# Side-chain substitutions in a minibinder against phosphohistidine phosphatase

The site on this phosphohistidine phosphatase, from a Xanthomonadales bacterium, poses a mixed chemical problem. A binder must satisfy the backbone hydrogen bonds of the target's strands, fit among their hydrophobic side chains, and complement nearby polar and charged groups. All structures here are modelled, and every effect on binding is a computational judgement of the predicted interface, not a measurement.

Target sequence: MNQRGKNSAPIMGQRLSKKSIQPQIVLCSTAARAQATAQKVLDQIPQKYEIQFLKDLYHAYPDEILNIVSKVSDNYQNIMIVGHNPGLTELANDLMGEYHFPNIPTAGLVTFELDIDSWSAIVDMPNPAILLDYDYPKKSK

Starting binder sequence: RRLYFLLSPESYLEAFRAFIKEARAVAKSRNRRARRRVRKRARFFLRWLRLGPGREADLISEAEREELRRLYRAFSQ

The two are predicted to dock like this:
């Protein structure tokens, strides 16, 4: 993790807490830098969550990420993915149905609302995702 | 339902070099889905080499840049 990444994750953890974001399940890449990011950010959240570490998230393509999400239990109403560019930026644009993000930066946090009743529907959603929030360490406030 | 993304720090230099190895293998394949997604990612790296933040792109040789361009053209046909 470069110096910028080391400084950015605790800042984003504090912002995540202030936004009252409470992931129920976290799907995190096995890459050491992804695990470190998840630890630093999620240590700021007081509520418990389930976390899984998945090697298939390392440098994953959007269709691979969607396949993983599609298999998550419907008992979870929200999912956090801790993963990598370019795959997450590519997937974010695919979910919105338009080229919206040139690049989501290190420790960037994106929140989508999905119009689906089951995670299995994420591979063929009836409507594009709605961008509810987009934050990152250098974003002016 | 809600979906959150949290971006890990990424070395684009490392990601680029890993991608070039993958793209070489996919160029030998007739798998249309693999070729399509590799083409899309090659376009991402072409933009990163031109417009990306930071100085990691300066470490990519002209030979590597030309290889990326050749691969992108090969997958765009």
């Amino acid at each position: 993790m470069n110096q910028r990444g080391k400084n950015s994750a605790p800042i984003m953890g504090q912002r995540l807490s202030k936004k009252s974001i409470q992931p129920q399940i976290v799907l995190c890449s096995t890459a050491a830098r992804a695990q470190a990011t998840a630890q630093k950010v999620l240590d700021q959240i007081p509520q418990k969550y389930e976390i899984q570490f998945l090697k298939d998230l390392y440098h994953a393509y959007p269709d691979e990420i969607l396949n993983i999400v599609s298999k998550v239990s419907d008992n979870y109403q929200n999912i956090m993915i801790v993963g990598h560019n370019p795959g997450l930026t590519e997937l974010a644009n695919d979910l919105m149905g338009e080229y919206h993000f040139p690049n989501i930066p290190t420790a960037g946090l994106v929140t989508f609302e999905l119009d689906i009743d089951s995670w299995s529907a994420i591979v063929d959603m009836p409507n594009p995702a709605i961008l509810l929030d987009y934050d990152y360490p250098k974003k002016s406030k | 339902r809600r979906l959150y993304f949290l971006l890990s720090p990424e070395s684009y230099l490392e990601a680029f070099r890993a991608f070039i190895k993958e793209a070489r293998a996919v160029a030998k394949s007739r798998n249309r889905r693999a070729r399509r997604r590799v083409r899309k990612r090659a376009r991402f790296f072409l933009r990163w080499l031109r417009l990306g933040p930071g100085r990691e792109a300066d470490l990519i040789s002209e030979a590597e840049r030309e290889e990326l361009r050749r691969l992108y053209r090969a997958f765009s046909q």

The binder has 77 residues. Its N-terminal strand pairs with target strands on either side, around Ile81 and Val110, and two helices reach across to Tyr61 and Pro86. Three-letter names refer to the target unless marked as the binder's. All substitutions are in the binder, and each design is compared with the working design, the best so far.

## 1. Position 10

The glutamate 10 to valine variant is predicted to bind about as well as the starting design. In the loop after the strand, valine still rests against His84 but gives up glutamate's hydrogen bond to it and the salt bridge with Arg33. These polar contacts appear dispensable, and the working design is unchanged.

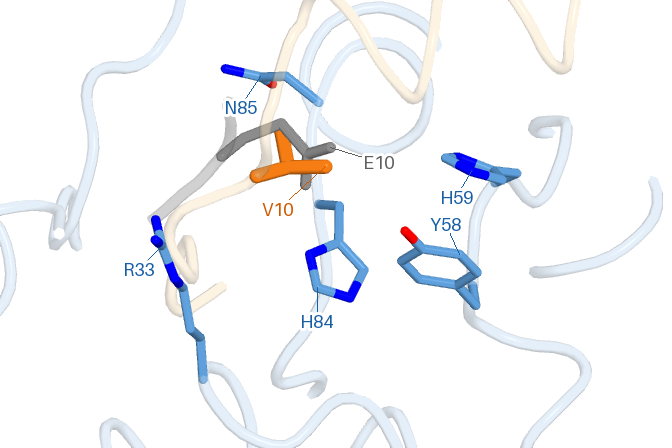
Glutamate 10 to valine near Arg33 and His84, with the old side chain gray, the new one orange and target residues blue. Each close-up shows one of several predicted models, with close polar atoms joined by dashes; the text follows the consensus of the predictions, so the two can differ.

## 2. Positions 1, 5 and 22

Changing arginine 1 to tyrosine, phenylalanine 5 to tyrosine and glutamate 22 to aspartate impairs predicted binding. Tyrosine 1 stays against Ile116 and Trp119 but loses the hydrogen bond to the Tyr76 backbone. Tyrosine 5 brings a hydroxyl into a hydrophobic pocket, bonding to the Ala92 backbone. The shorter aspartate, in the first helix, keeps its hydrogen bond to Tyr61 but not the packing. Any of these could be responsible, and none is kept.

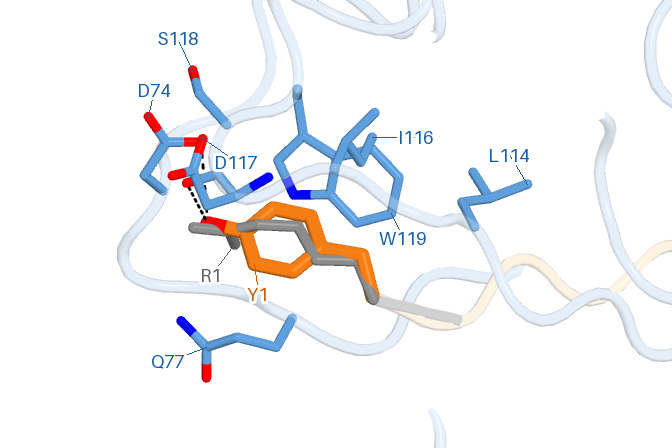
Arginine 1 to tyrosine, with Asp74, Ile116, Asp117 and Trp119.

## 3. Positions 10, 19 and 47

Together, glutamate 10 to aspartate, phenylalanine 19 to arginine and arginine 47 to valine seem to disfavor the modelled complex. Aspartate trades Arg33 and His84 for a hydrogen bond to Asn85. Arginine 19 gains hydrogen bonds to Tyr61 and the His59 backbone, while valine 47 loses touch with Tyr99. The separate effects are unresolved, and the set is dropped.

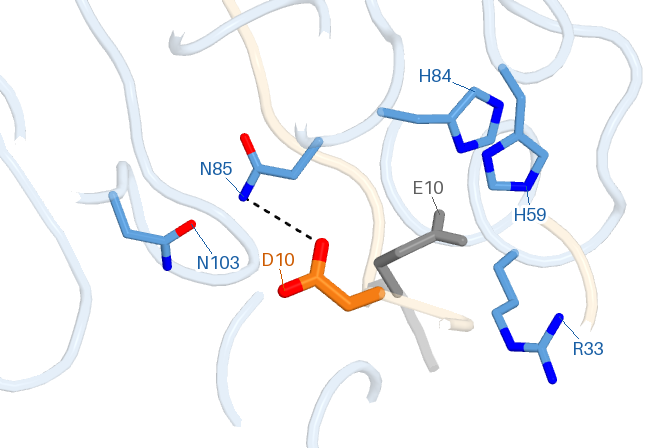
Glutamate 10 to aspartate, with Arg33, His84 and Asn85.

## 4. Position 5

For phenylalanine 5 to tryptophan, predicted affinity declines. The indole keeps the pocket formed by Ile81, Leu88, Leu91 and Ala92, reaches Leu95 and hydrogen-bonds to the Leu88 backbone. However, the neighboring binder Leu6 loses Met80, suggesting that the larger ring disturbs the seating of the strand. Phenylalanine stays.

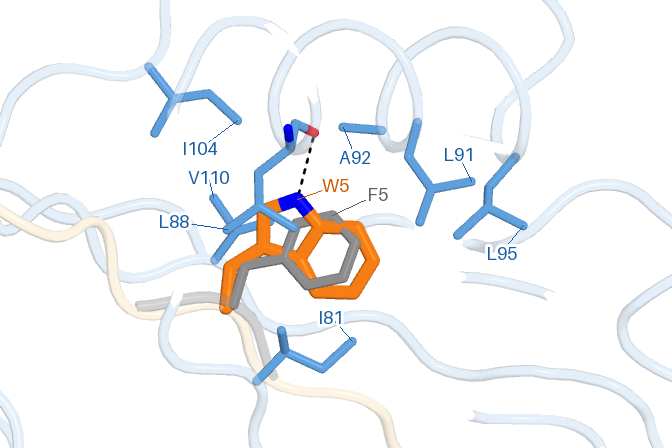
Phenylalanine 5 to tryptophan, among Ile81, Leu88, Leu91, Ala92 and Leu95.

## 5. Positions 4, 5 and 10

Tyrosine 4 to isoleucine, phenylalanine 5 to leucine and glutamate 10 to threonine likely give a better binder, by prediction. Isoleucine 4 sits on Pro23 and Met80, and leucine 5 on Ile81 and Ala92. Both touch less of the target than the rings did, yet preserve the backbone pairing. Threonine leaves Arg33 and His84 to hydrogen-bond with the Asn85 backbone. Smaller side chains may seat the strand more easily, though no substitution is isolated. This becomes the working design.

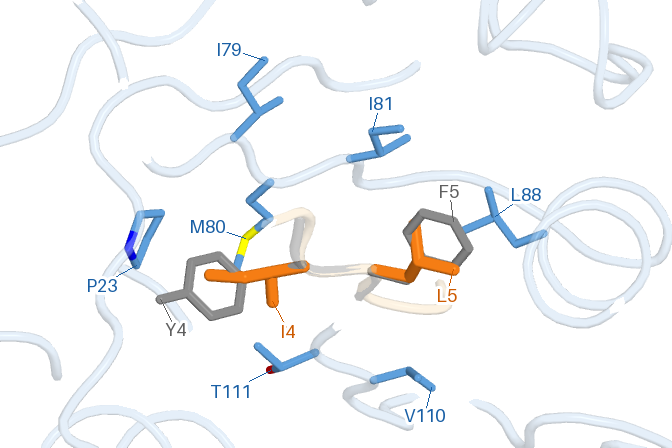
Tyrosine 4 to isoleucine and phenylalanine 5 to leucine, with Pro23, Met80, Ile81 and Leu88.

## 6. Position 37

Arginine 37 to serine greatly destabilizes the modelled complex. From the second helix, arginine lies against Tyr61 and forms salt bridges with Asp63 and Glu64, whereas serine only grazes the surface. Binder Tyr12 also loses Asn85 and Asn103. Serine is probably too short to engage this aromatic and acidic patch, and arginine is retained.

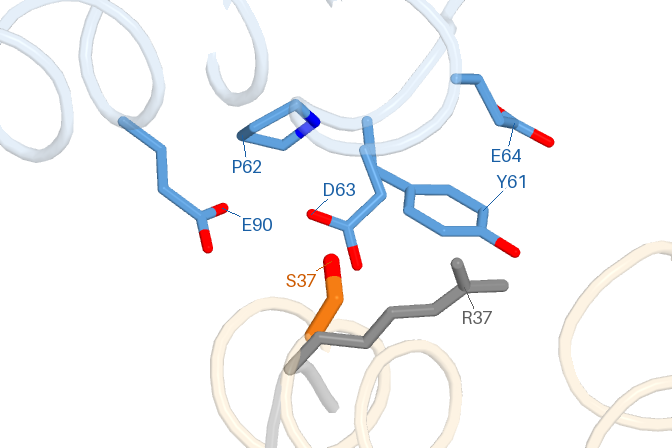
Arginine 37 to serine, with Tyr61, Asp63 and Glu64.

## 7. Positions 1, 5 and 7

The variant with arginine 1 to methionine, leucine 5 to alanine and leucine 7 to proline is a predicted equivalent of the working design. Methionine packs against Ile116 and Trp119 without arginine's side-chain hydrogen bonds. Alanine keeps only its backbone pairing with Val110. Proline, lacking an amide hydrogen, loses the pairing with Gly108 but still touches Leu88 and Ile104. Gains and losses may cancel, and the set is not adopted.

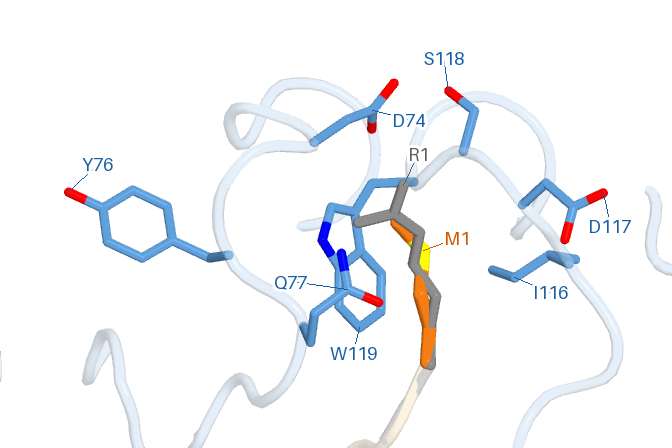
Arginine 1 to methionine, with Asp74, Tyr76, Ile116 and Trp119.

## 8. Position 50

Arginine 50 to alanine does not move predicted binding. Neither side chain at this second-helix position contacts the target steadily. Binder Arg33 loses a salt bridge with Asp63 at no apparent cost. The working design stands.

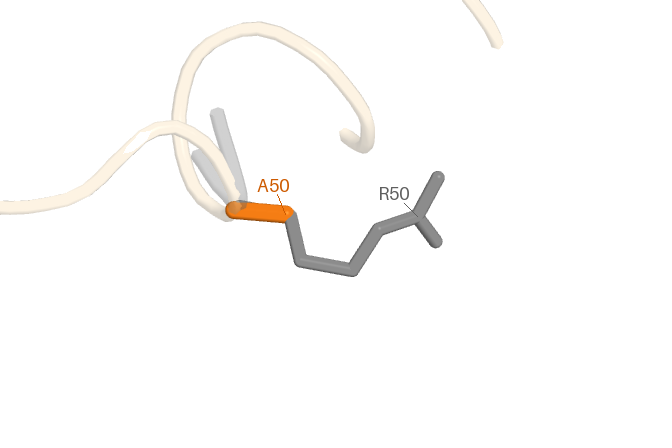
Arginine 50 to alanine, with no target residue close enough to draw.

## 9. Position 4

Isoleucine 4 to phenylalanine seems to leave the stability of the modelled complex unaffected. The ring extends beyond Pro23 and Met80 to Leu16, Ile21, Leu109 and Thr111, while binder Leu3 loses Ile81. There is evidently room for an aromatic group, but no computed reward, so isoleucine stays.

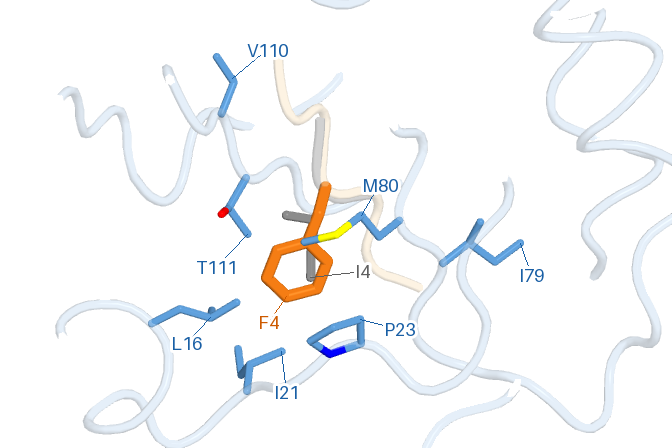
Isoleucine 4 to phenylalanine, with Leu16, Ile21, Pro23, Met80 and Thr111.

## 10. Positions 1, 45 and 50

With arginine 1 to methionine, phenylalanine 45 to valine and arginine 50 to alanine, predicted affinity improves. Methionine again packs near Ile116 and Trp119. Valine largely withdraws from Pro86, and the adjacent binder Phe44 gains Thr89 and Glu90, perhaps because the second helix can settle differently. Alanine 50 was neutral alone, and methionine 1 appeared in a neutral combination, but neither finding isolates valine. All three are carried forward.

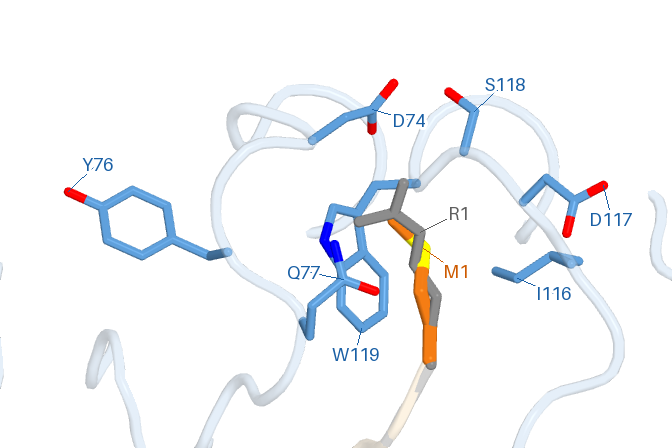
Arginine 1 to methionine, beside Asp74, Ile116, Ser118 and Trp119.

## 11. Positions 6, 8 and 37

Leucine 6 to alanine, serine 8 to glycine and arginine 37 to asparagine yield a binder predicted to be on par with the working design. Alanine keeps Met80 and Val82 but loses Thr37, Val41, Ala107 and Leu109. Glycine retains only backbone pairing with Gly83. Unlike serine in design 6, asparagine packs on Tyr61 and hydrogen-bonds to Asp63, which suggests that engaging this patch matters more than carrying a charge. The set is not kept.

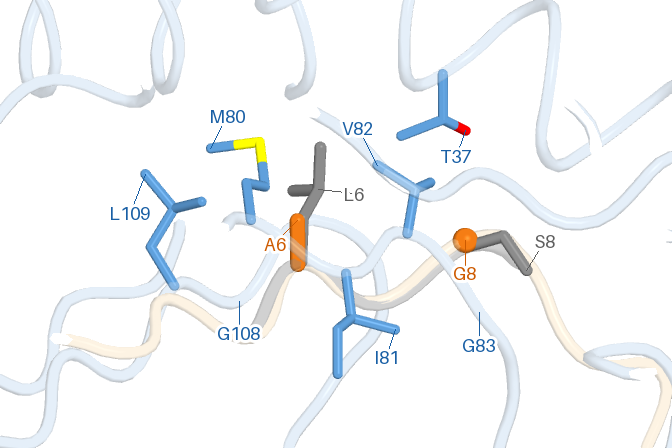
Leucine 6 to alanine and serine 8 to glycine, with Thr37, Met80, Val82 and Gly83.

## 12. Position 51

Leucine 51 to alanine leaves the complex about as stable in the prediction. Leucine, at the end of the second helix, rests on Pro102, which alanine scarcely reaches. The contact seems to contribute little, and leucine remains.

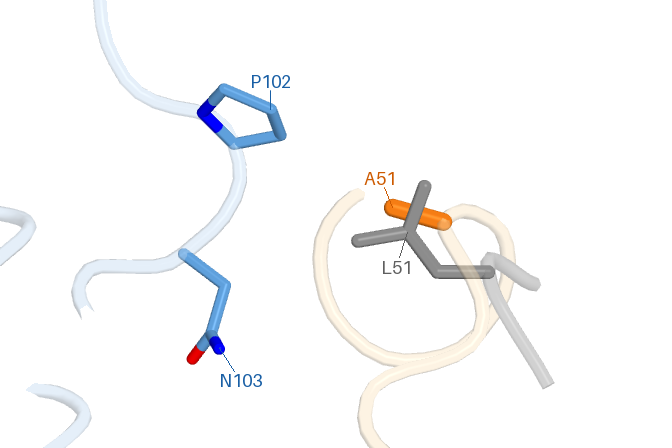
Leucine 51 to alanine, with Pro102 and Asn103.

## 13. Position 52

The glycine 52 to alanine variant is predicted to be a stronger binder. Neither residue, in the loop after the second helix, makes steady contact with the target, although the distant binder Leu3 gains Leu114. Alanine may restrict a flexible backbone, but the local contacts do not explain the result. It joins the working design.

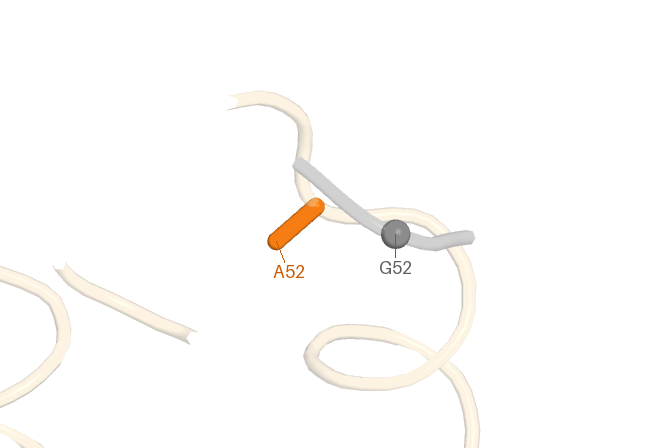
Glycine 52 to alanine, with no target residue within drawing range.

## 14. Position 18

Alanine 18 to histidine improves predicted binding. From the first helix, alanine touches only His59, whereas histidine packs against Tyr58 as well. Binder Leu7 also regains Thr106. The imidazole plausibly suits this aromatic yet polar surface, and it is carried forward.

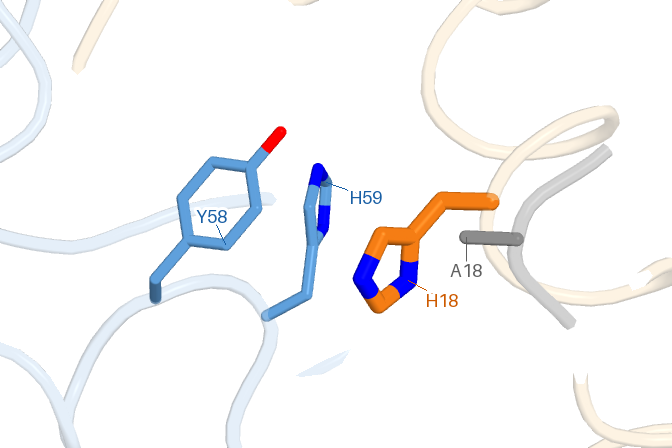
Alanine 18 to histidine, with Tyr58 and His59.

## 15. Position 9

Relative to the working design, proline 9 to valine is expected to disfavor complex formation. Valine forms backbone hydrogen bonds with Gly83 and Asn85, but loses proline's backbone bond to Arg33 and its packing on Thr106. The binder shifts, and its Met1 pairs with Ile116 instead of Leu114. Proline probably helps hold the strand in register, and it is retained.

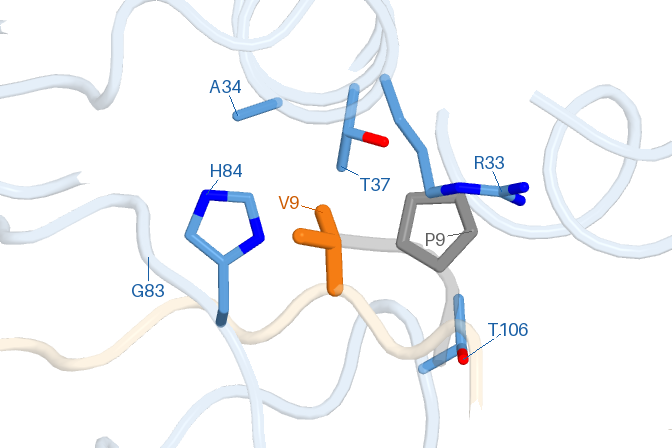
Proline 9 to valine, with Arg33, Gly83, His84 and Thr106.

## 16. Position 3

For leucine 3 to phenylalanine, computed affinity holds steady. The ring keeps the strand's contacts with Val69, Ile79 and Ile81 and adds Leu91, Leu95 and Leu114. As at position 4, extra hydrophobic bulk fits without evident benefit, so leucine stays.

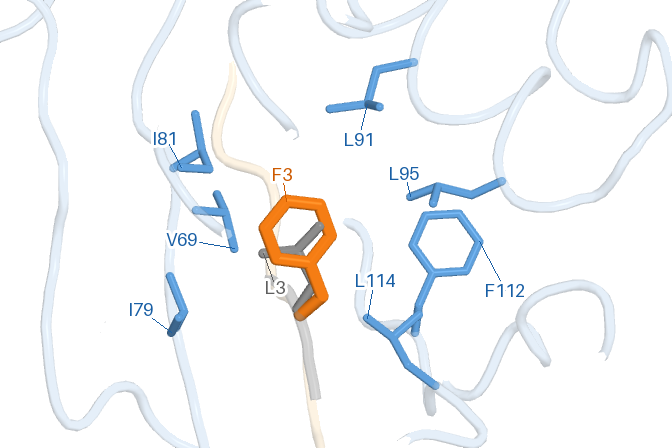
Leucine 3 to phenylalanine, among Val69, Ile79, Ile81, Leu91, Leu95 and Leu114.

## 17. Position 47

Arginine 47 to methionine is predicted to match the working design. Arginine lies against Tyr99, while methionine only brushes it. This second-helix contact appears to matter little, and the substitution is not adopted.

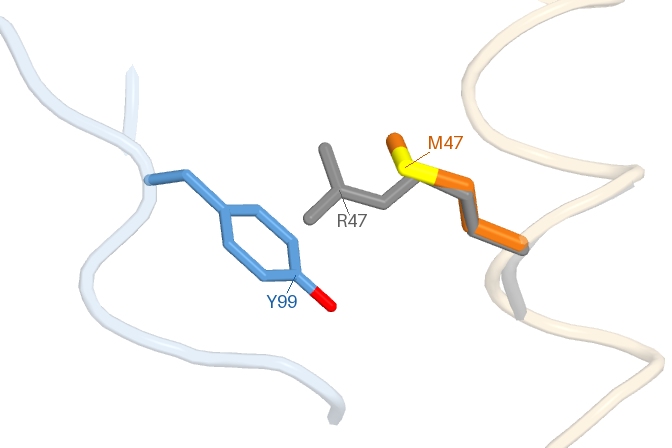
Arginine 47 to methionine, with Tyr99.

## 18. Position 31

Asparagine 31 to aspartate leaves the modelled complex about as stable as before. The loop between the two helices makes no steady target contact here with either residue, so the new charge has no target partner. Asparagine remains.

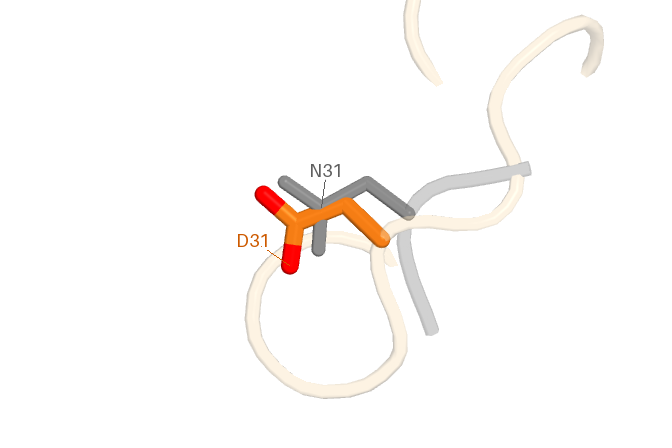
Asparagine 31 to aspartate, with no target residue near enough to show.

## 19. Positions 6, 22 and 40

The variant with leucine 6 to histidine, glutamate 22 to phenylalanine and lysine 40 to histidine is predicted to be a much weaker binder. Histidine 6 bonds to the Gly108 backbone but places a polar ring among Val41, Met80, Val82 and Leu109. Phenylalanine keeps the packing on Tyr61 without the hydrogen bond, and histidine 40 loses the salt bridge with Asp94. Each is a plausible cost, and all are discarded.

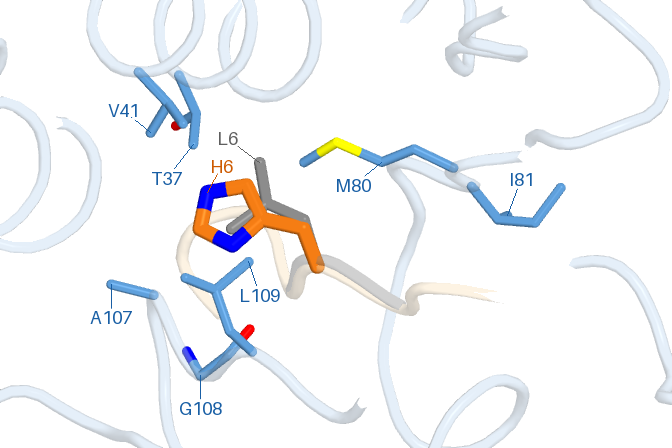
Leucine 6 to histidine, with Thr37, Val41, Met80, Gly108 and Leu109.

## What the predictions favor

The best design overall is design 14, which has a confidently modelled interface and is predicted to bind far better than the start. It carries methionine 1, isoleucine 4, leucine 5, threonine 10, histidine 18, valine 45, alanine 50 and alanine 52.

Final binder sequence: MRLILLLSPTSYLEAFRHFIKEARAVAKSRNRRARRRVRKRARFVLRWLALAPGREADLISEAEREELRRLYRAFSQ

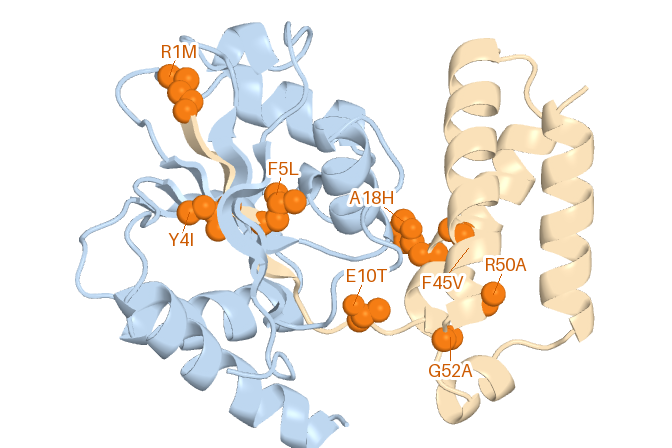
The final complex, with the target pale blue, the binder pale orange and side chains that differ from the start as orange spheres.

The predictions favor a strand at binder positions 1 to 7 that pairs with the target on both edges and presents moderate hydrophobic side chains. Phenylalanine is tolerated at 3 or 4 without gain. Proline at 9 appears to preserve the register, while position 10 needs no negative charge.

On the binder's helices, they favor histidine at 18 against Tyr58 and His59, and a polar side chain at 37 long enough to engage Tyr61 and Asp63. Binder Glu22, Lys40 and Arg41 supply further polar contacts with Tyr61, Asp94 and Glu90, and binder Phe44 and Trp48 cover Pro86, though none is tested alone. Positions 31, 47, 50 and 51 look permissive, and alanine is preferred to glycine at 52.

The predictions argue against tryptophan at 5, valine at 9 and especially serine at 37. Polar rings at 5 or 6, and loss of the bonds made by binder Glu22 or Lys40, are also suspect, although that evidence comes from combined substitutions.